The target is a DUF4258 domain-containing protein from the Microgenomates group.

Target sequence: MNNKYGGLIWTDHVLSRMQERDIKQSDVLAAWRNPDSSRYNRSKRNWTYIRDFGKQKIGIIAKKNENNEWIMLSVWLKE

Starting antibody Fv, numbered sequentially along each chain: VH: QVQLQESGPGLVKPSETLSLTCTVSGSSISNFFLHWVRQPPGKGLEGLGVILPSEKAKYNSALMSRVTISKDNSKSQVSLKMSSLTAADTAVYYCARFVPPLPTDVWGQGTTVTVSS VL: DIQMTQSPSSLSASLGDRVTISCSASQGEDSPYNWYQQKPDGTVKLLIYYDDELESGVPSRFSGSGSGTDYTLTISSLQPEDIATYYCQQNRNFLLTFGGGTKLEIK

Predicted starting complex, target first:
């Protein structure tokens, strides 16, 4: 898994958690590009996206930094 | 560069169904969020709904019983159908692309629809 | 449904003036404000997104600011090309809601 993938920046922390839970980077990117729902958190200035693949849901929290780069802050899987 | 062009009838009779097409050039639409927005003469912009890359659509509640949005990825086209037209549906109709989370947008030029007997 | 109240509905100002346009949404909204410009020919473009972020290619005289449910668009020094109608807008779960618009004219 790469720290720069799909036009996003992936922290070592997020990648480590994805590996622990057997979450593929390509599936997270699919959820980021094609979410089913979104929510903005104004105090944290971040976005929550959720994609429902039917069998499982992938959730993402991401934030744009001062250099206009999108940082993956959190990823989760729910069956 | 991505370009959007609306097309359809300029004049439609009351009670009929409006059918508009948004044709996208310069990119595939499989990953786009595509919106329909209208503007009645002398009034403001009104969002009608959006079609997601999954081909599911979401609609603004005031119009959801009359509006259907669909897409054909192979033709790079998004369609708007609106039933039970009245004179209040006279407007310029725009399609617009949105790529979340950025509100980077590309708007069509708009197409004028007049609902009159 | 979200209701967005925009004021004033029209505004006339002189070249070089500082212009402000106000927008508010229903209480409890946790959704960013965007600002759009519609030129007299009908062309629509994004100016400000995420409350205060300037879109690429937009002049620095445009800015967004505010807190809670009350936001403003500011033009620091009005130019001839700024004749347009301005809309605030929110995006909630991918649906678009617009304010009523502010028509800006130059004296």
């Amino acid at each position: 898994m790469n720290n720069k993938y799909g036009g996003l920046i992936w922290t070592d922390h997020v990648l480590s958690r994805m590996q622990e839970r057997d979450i593929k980077q390509s599936d997270v990117l699919a959820a980021w590009r094609n979410p089913d729902s979104s929510r903005y958190n104004r105090s944290k200035r971040n976005w929550t996206y959720i994609r429902d693949f039917g069998k499982q849901k992938i959730g993402i929290i991401a934030k744009k930094n001062e250099n206009n780069e999108w940082i993956m802050l959190s990823v989760w899987l729910k069956e | 560069q991505v370009q959007l062009q609306e097309s359809g009838p300029g004049l439609v009779k009351p009670s009929e169904t409006l059918s508009l097409t948004c044709t996208v050039s310069g990119s595939s639409i499989s990953n786009f969020f595509l919106h329909w927005v209208r503007q009645p003469p002398g009034k403001g912009l009104e969002g009608l709904g959006v079609i997601l890359p999954s081909e599911k659509a979401k609609y603004n509640s005031a119009l959801m019983s009359r509006v259907t949005i669909s897409k054909d990825n192979s033709k790079s086209q998004v369609s708007l159908k609106m039933s039970s037209l009245t004179a209040a549906d006279t407007a310029v109709y725009y399609c617009a692309r949105f790529v979340p989370p950025l509100p980077t947008d590309v708007w069509g030029q708009g197409t004028t629809v007049t609902v009159s007997s | 449904d979200i209701q967005m109240t925009q004021s004033p509905s029209s505004l006339s100002a002189s070249l070089g003036d500082r212009v402000t346009i106000s927008c508010s949404a229903s209480q409890g909204e946790d959704s960013p404000y965007n600002w759009y410009q519609q030129k007299p020919d009908g062309t629509v473009k994004l100016l400000i997104y995420y409350d205060d972020e300037l879109e690429s290619g937009v002049p620095s005289r445009f800015s967004g600011s505010g807190s809670g449910t009350d936001y403003t668009l500011t033009i620091s020094s009005l130019q001839p090309e700024d004749i347009a109608t301005y809309y605030c807008q929110q995006n909630r779960n991918f649906l678009l809601t617009f304010g009523g618009g502010t028509k800006l004219e130059i004296k």

All structures here are computed, and each change in binding reflects how a prediction model rates the variant's interface, not a measurement.

## Step 1: A leucine in CDR-L1

What does VL E29L do? The replacement is predicted to be neutral. The glutamate only grazes target R42, while the leucine hydrogen-bonds to it through its backbone. That bond needs no particular side chain, which may explain why losing the charge matters little. The starting design stays.

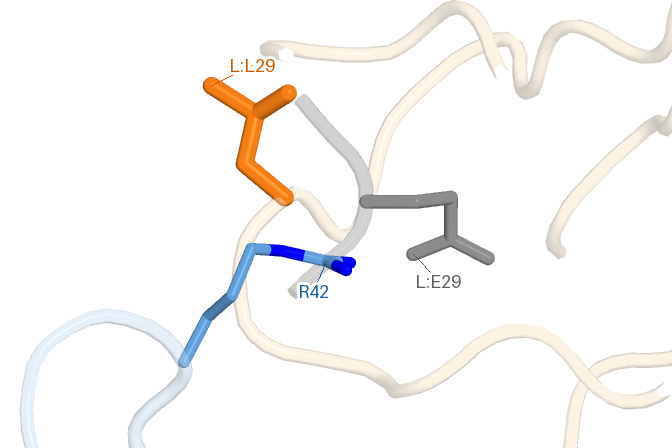
VL E29L beside target R42, with the old side chain gray, the new one orange and target residues blue. Throughout, dashed lines are the polar contacts of just the one model drawn; the text follows the consensus of the predictions, so the two can differ.

## Step 2: Changes across three loops

How do VH A57T, K58R and L102E fare with VL D30S? The variant scores about level with the start and is not kept.

VH R58 bonds to the backbone of target D36 just as the lysine does, VH position 57 stays out of steady contact, and VL S30 only brushes target Y40 and R42. VH E102 adds a salt bridge to target K64 and a hydrogen bond to W70. New salt bridges form elsewhere too, so the contacts don't explain the flat result.

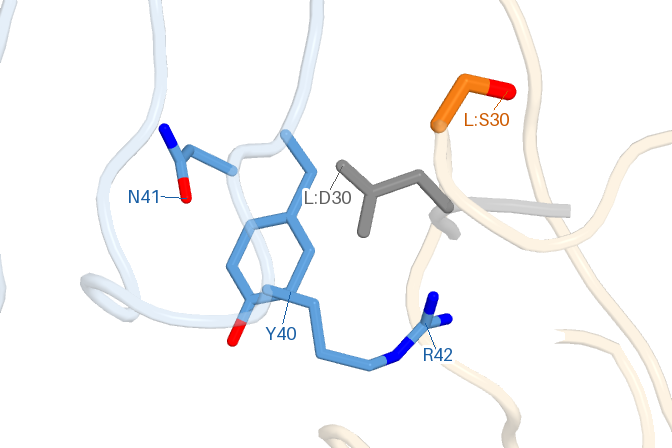
VL D30S with target Y40, N41 and R42.

## Step 3: CDR-L2 and CDR-L3

What happens with VL D52Y, E53R and F94L? Together they are predicted to impair binding, and the model cannot place the antibody reliably. In the starting design, which we keep, VL D52 and E53 pair with target R45 and K64, while VL F94 lies against target P35, S37 and S38. Removing both acids, adding a positive charge and shrinking a contact residue could each contribute.

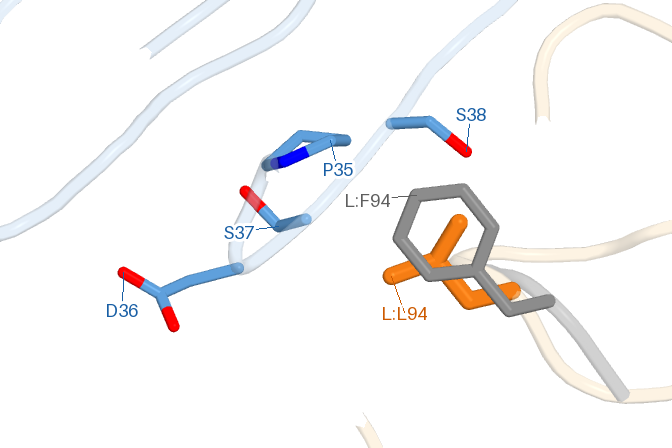
VL F94L with target P35, D36, S37 and S38.

## Step 4: Aromatics around CDR-L2

Does the interface accommodate VL Y49W and D51Y? This pair scores far below the start, with no dependable binding mode, and is dropped. Framework residue VL Y49 originally hydrogen-bonds to target K64, and VL D51 forms a salt bridge with target R42. Tryptophan lacks the tyrosine hydroxyl, and tyrosine lacks the aspartate's charge, so the likely cost is lost polar pairing along with extra bulk.

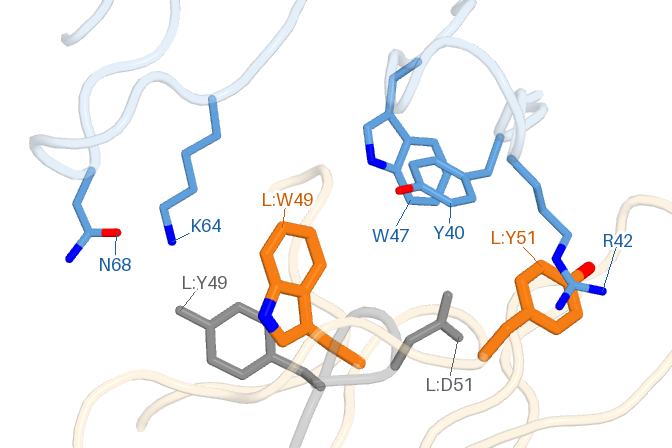
VL D51Y and Y49W with target Y40, R42, W47, K64 and N68.

## Step 5: Two new charges

What comes of VH L52K and VL N91D? The combination is expected to enhance affinity and becomes the best design so far.

In CDR-H2, the leucine merely rests against target D36, whereas the lysine forms a salt bridge with it. VH S54 also gains a hydrogen bond to target N34, and VL F94 reaches target Y49. VL position 91 has no steady contact before or after. The new charge pair is a plausible cause, though neither replacement is tested alone.

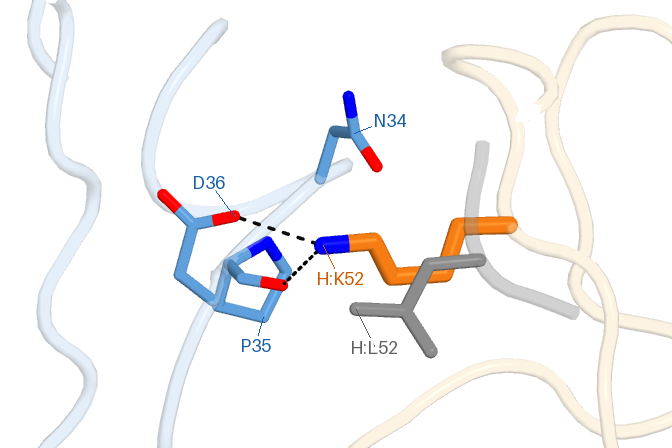
VH L52K with target N34, P35 and D36.

## Step 6: The middle of CDR-L1

How does the complex respond to VL S31R and P32I? They are predicted to destabilize it severely, so both are discarded. The serine's backbone hydrogen bond to target R42 disappears, leaving the new arginine only glancing contacts. The proline sits against target Y40 and W47, but the isoleucine retains only Y40. A positive charge near R42 and the loss of proline's rigidity may both unsettle the loop.

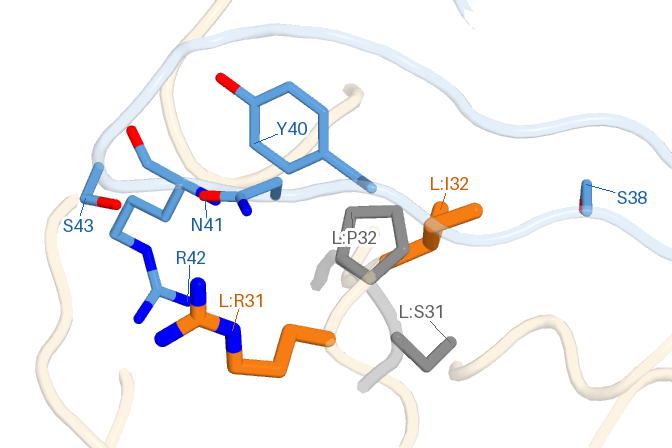
VL P32I and S31R with target S38, Y40, N41, R42 and S43, the old binder laid onto the new pose.

## Step 7: Edits in four loops

What about VH S54I and P101R with VL E29Q and F94Y? This set is predicted to be strongly deleterious, yields no trustworthy pose and is set aside.

VH P101, in CDR-H3, normally nestles among target W32, W47, Y49 and W70, an aromatic patch that suits a compact ring and may have no room for arginine. VH I54 cannot make the serine's side-chain hydrogen bond to target N34, and VL Y94 adds a hydroxyl to a broad contact. VL E29 has little contact to lose. The blame cannot be divided.

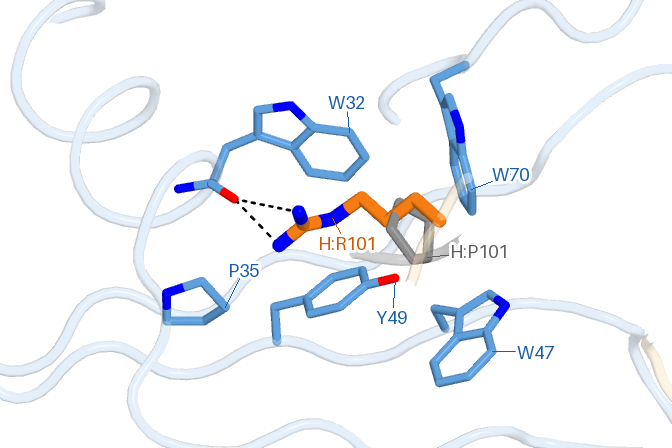
VH P101R with target W32, P35, W47, Y49 and W70.

## Step 8: A glutamate in CDR-H3

What does VH L102E do by itself? It is predicted to improve binding, and we carry it forward.

The leucine hardly reaches target W70. The glutamate hydrogen-bonds to it and forms a salt bridge with target K64, while VL E53 gives up its own bridge to that lysine. An acid seems well matched to this spot. The same contacts bring no net gain in step 2, so the accompanying edits or the different background apparently matter.

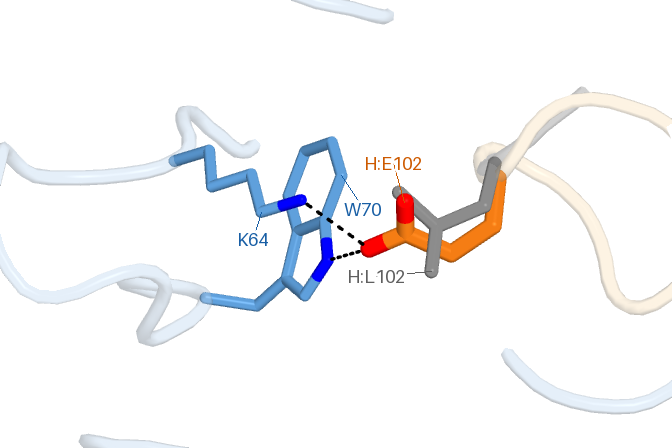
VH L102E with target K64 and W70.

## Step 9: Rings in the light chain

How do VL D30P, P32F, E53Y and F94Y perform? They score far below the best design so far, which stands, and the predicted placement is unreliable. VL D30 has a backbone-to-backbone hydrogen bond with target Y40, which proline, lacking an amide hydrogen, could disrupt. VL E53Y removes the acid paired with target R45, and the other replacements enlarge side chains already in contact with the target. Any of these could be responsible.

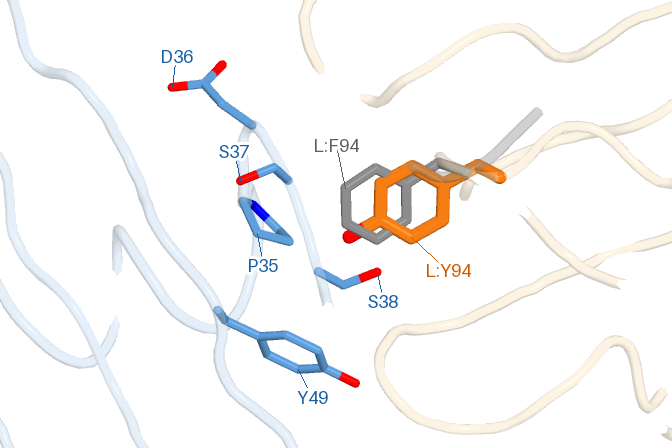
VL F94Y with target P35, D36, S37, S38 and Y49.

## Step 10: Two prolines and a phenylalanine

What follows from VH P101A with VL P32R and F94Y? Affinity is expected to fall sharply, and none is retained. VH A101 gains a backbone hydrogen bond to target Y49 but loses W47. VL R32 still meets target Y40 and W47, while VL Y94 loses target D36 and Y49. VH P100 also slips off target Y49. The pattern suggests a looser fit against the aromatic patch.

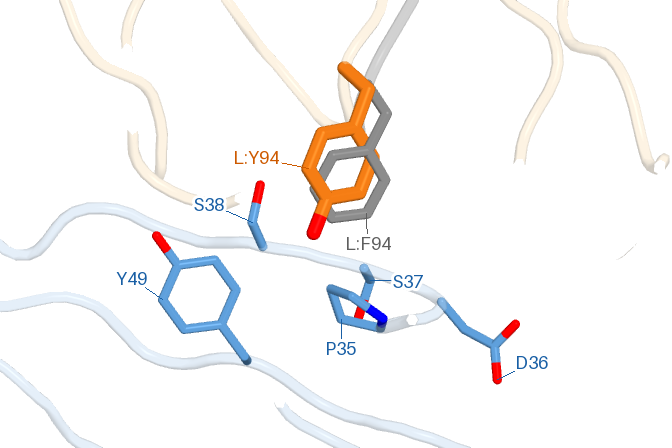
VL F94Y with target P35, D36, S37, S38 and Y49.

## Step 11: Moving acids around

What is the effect of VH S54D and V99N with VL E29L and D30N? They are predicted to stabilize the complex, giving a new best design so far.

VH S54 by now only skims target N34. The aspartate sits against it, hydrogen-bonds to it through both backbone and side chain, and forms a salt bridge with target R51. VL L29 and N30 preserve their predecessors' contacts with target R39, Y40 and R42, and VH N99 makes no steady contact. VH D54 is therefore the likeliest contributor, although it is not isolated.

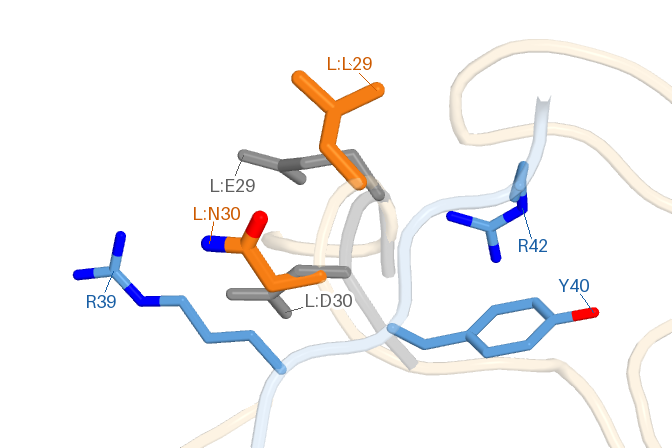
VL D30N and E29L with target R39, Y40 and R42.

## Step 12: Glycine, lysine and phenylalanine

Where do VL S31G, E53K and D91F leave the design? They are predicted to reduce affinity and are not adopted. VL K53 puts a positive charge next to target R45, where the glutamate makes a salt bridge, so repulsion is a reasonable suspect. VL G31 keeps the backbone bond to target R42, but VL L29 loses its own. VL F91 gains contact with target W47, evidently without making up the difference.

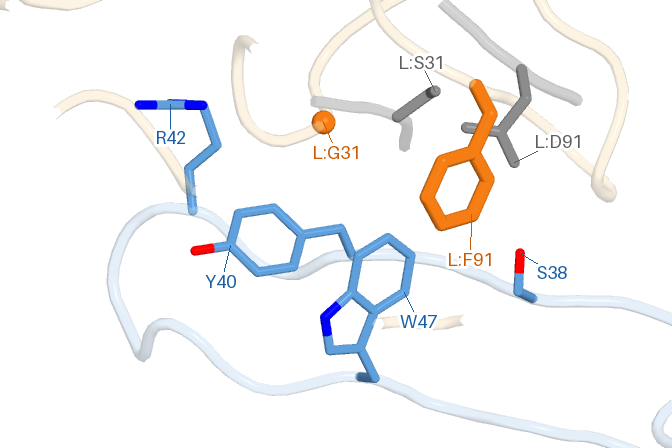
VL S31G and D91F with target S38, Y40, R42 and W47.

## Step 13: The edge of the interface

What do VH F98Q and T104V do alongside VL Y33V? The trio is predicted to be beneficial and joins the best design so far.

Neither VH position touches the target steadily, before or after, and the valine at VL 33 has less contact with target R42 than the tyrosine. VL N93 gains a backbone hydrogen bond to target S38, while VL P32 loses target W47. These contacts offer no clear explanation, though the loops may settle differently.

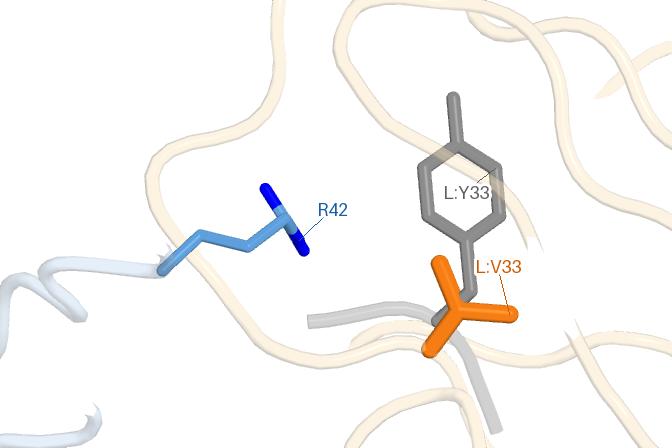
VL Y33V with target R42.

## Step 14: Methionines and a histidine

How does VH P100M fare with VL P32M and N93H? The variant scores below the best design so far, so we leave it behind. VL M32 touches more of the target, adding R39 and W47, and VH position 100 remains marginal. However, VL H93 loses the asparagine's contact with target S37 and its hydrogen bonds to S38, and VL L29 and N30 lose their backbone bonds. Extra packing seems not to repay the missing polar contacts.

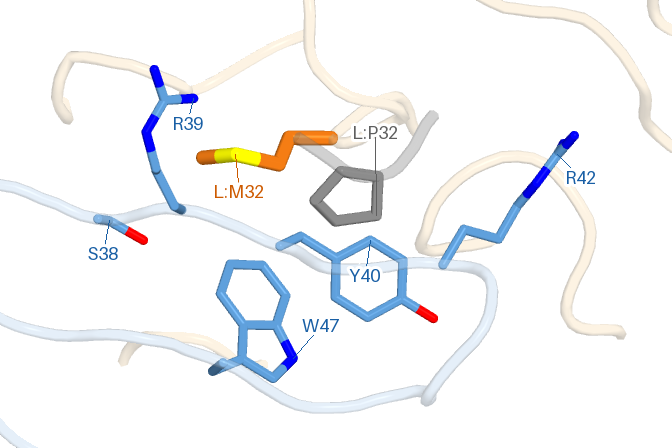
VL P32M with target S38, R39, Y40, R42 and W47.

## Step 15: CDR-H2 and CDR-L2

What changes with VH K56D and VL Y50I? The predicted effect is neutral, and the best design so far stays. VH position 56 trades one like-charge neighbor for another, with lysine near target R51 and aspartate near target D36. VL I50 contacts target Y40 where the tyrosine contacts W47, and VL P32 regains W47. The salt bridge from VL D52 to target R45 is lost without an evident net cost.

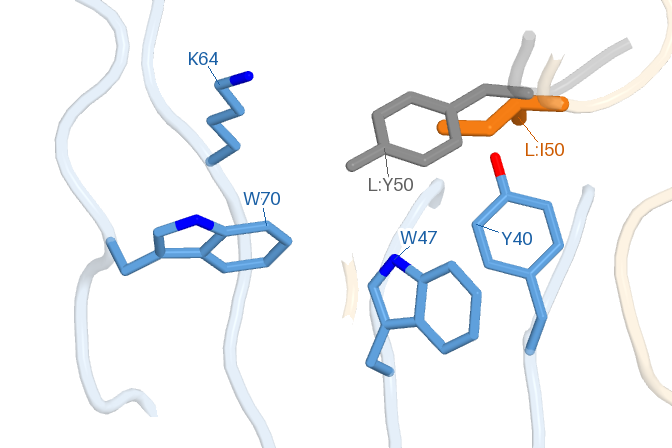
VL Y50I with target Y40, W47, K64 and W70.

## What this target wants

The overall best design comes from step 13 and scores far above the start, with a confidently predicted interface. It carries VH L52K, S54D, F98Q, V99N, L102E and T104V, plus VL E29L, D30N, Y33V and N91D.

Final design: VH: QVQLQESGPGLVKPSETLSLTCTVSGSSISNFFLHWVRQPPGKGLEGLGVIKPDEKAKYNSALMSRVTISKDNSKSQVSLKMSSLTAADTAVYYCARQNPPEPVDVWGQGTTVTVSS VL: DIQMTQSPSSLSASLGDRVTISCSASQGLNSPVNWYQQKPDGTVKLLIYYDDELESGVPSRFSGSGSGTDYTLTISSLQPEDIATYYCQQDRNFLLTFGGGTKLEIK

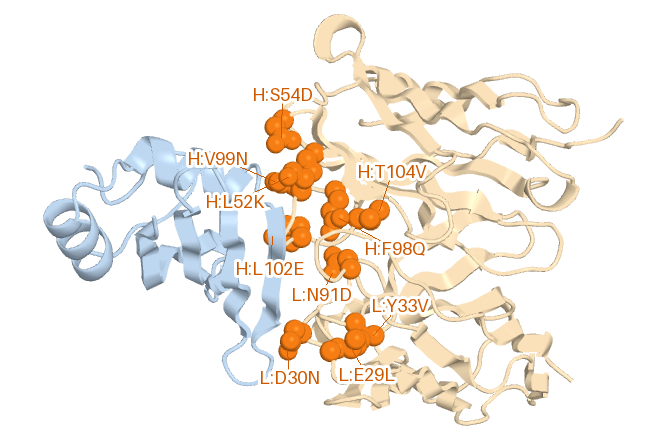
The whole final complex, with the target pale blue, the binder pale orange and side chains that differ from the start as orange spheres.

The predictions favor acids facing the target's basic residues: VL D51 at R42, VL D52 and E53 at R45, VH D54 at R51 and VH E102 at K64. Target D36 calls for the opposite charge, supplied by VH K52. Only VH E102 shows its predicted benefit as a single replacement.

They also favor a compact proline at VH 101 against target W32, W47, Y49 and W70, another at VL 32 against target Y40, and phenylalanine at VL 94 across target P35 to S38. VL N93 supplies hydrogen bonds to target S38, while the backbone of VL 29 to 31 holds target Y40 and R42, with some side-chain freedom at 29 and 30.

The changes to avoid are basic or aromatic residues in place of the CDR-L2 acids, and replacements at VH P101 or VL S31, P32, N93 and F94. Every variant making them scores lower, although each also carries other edits.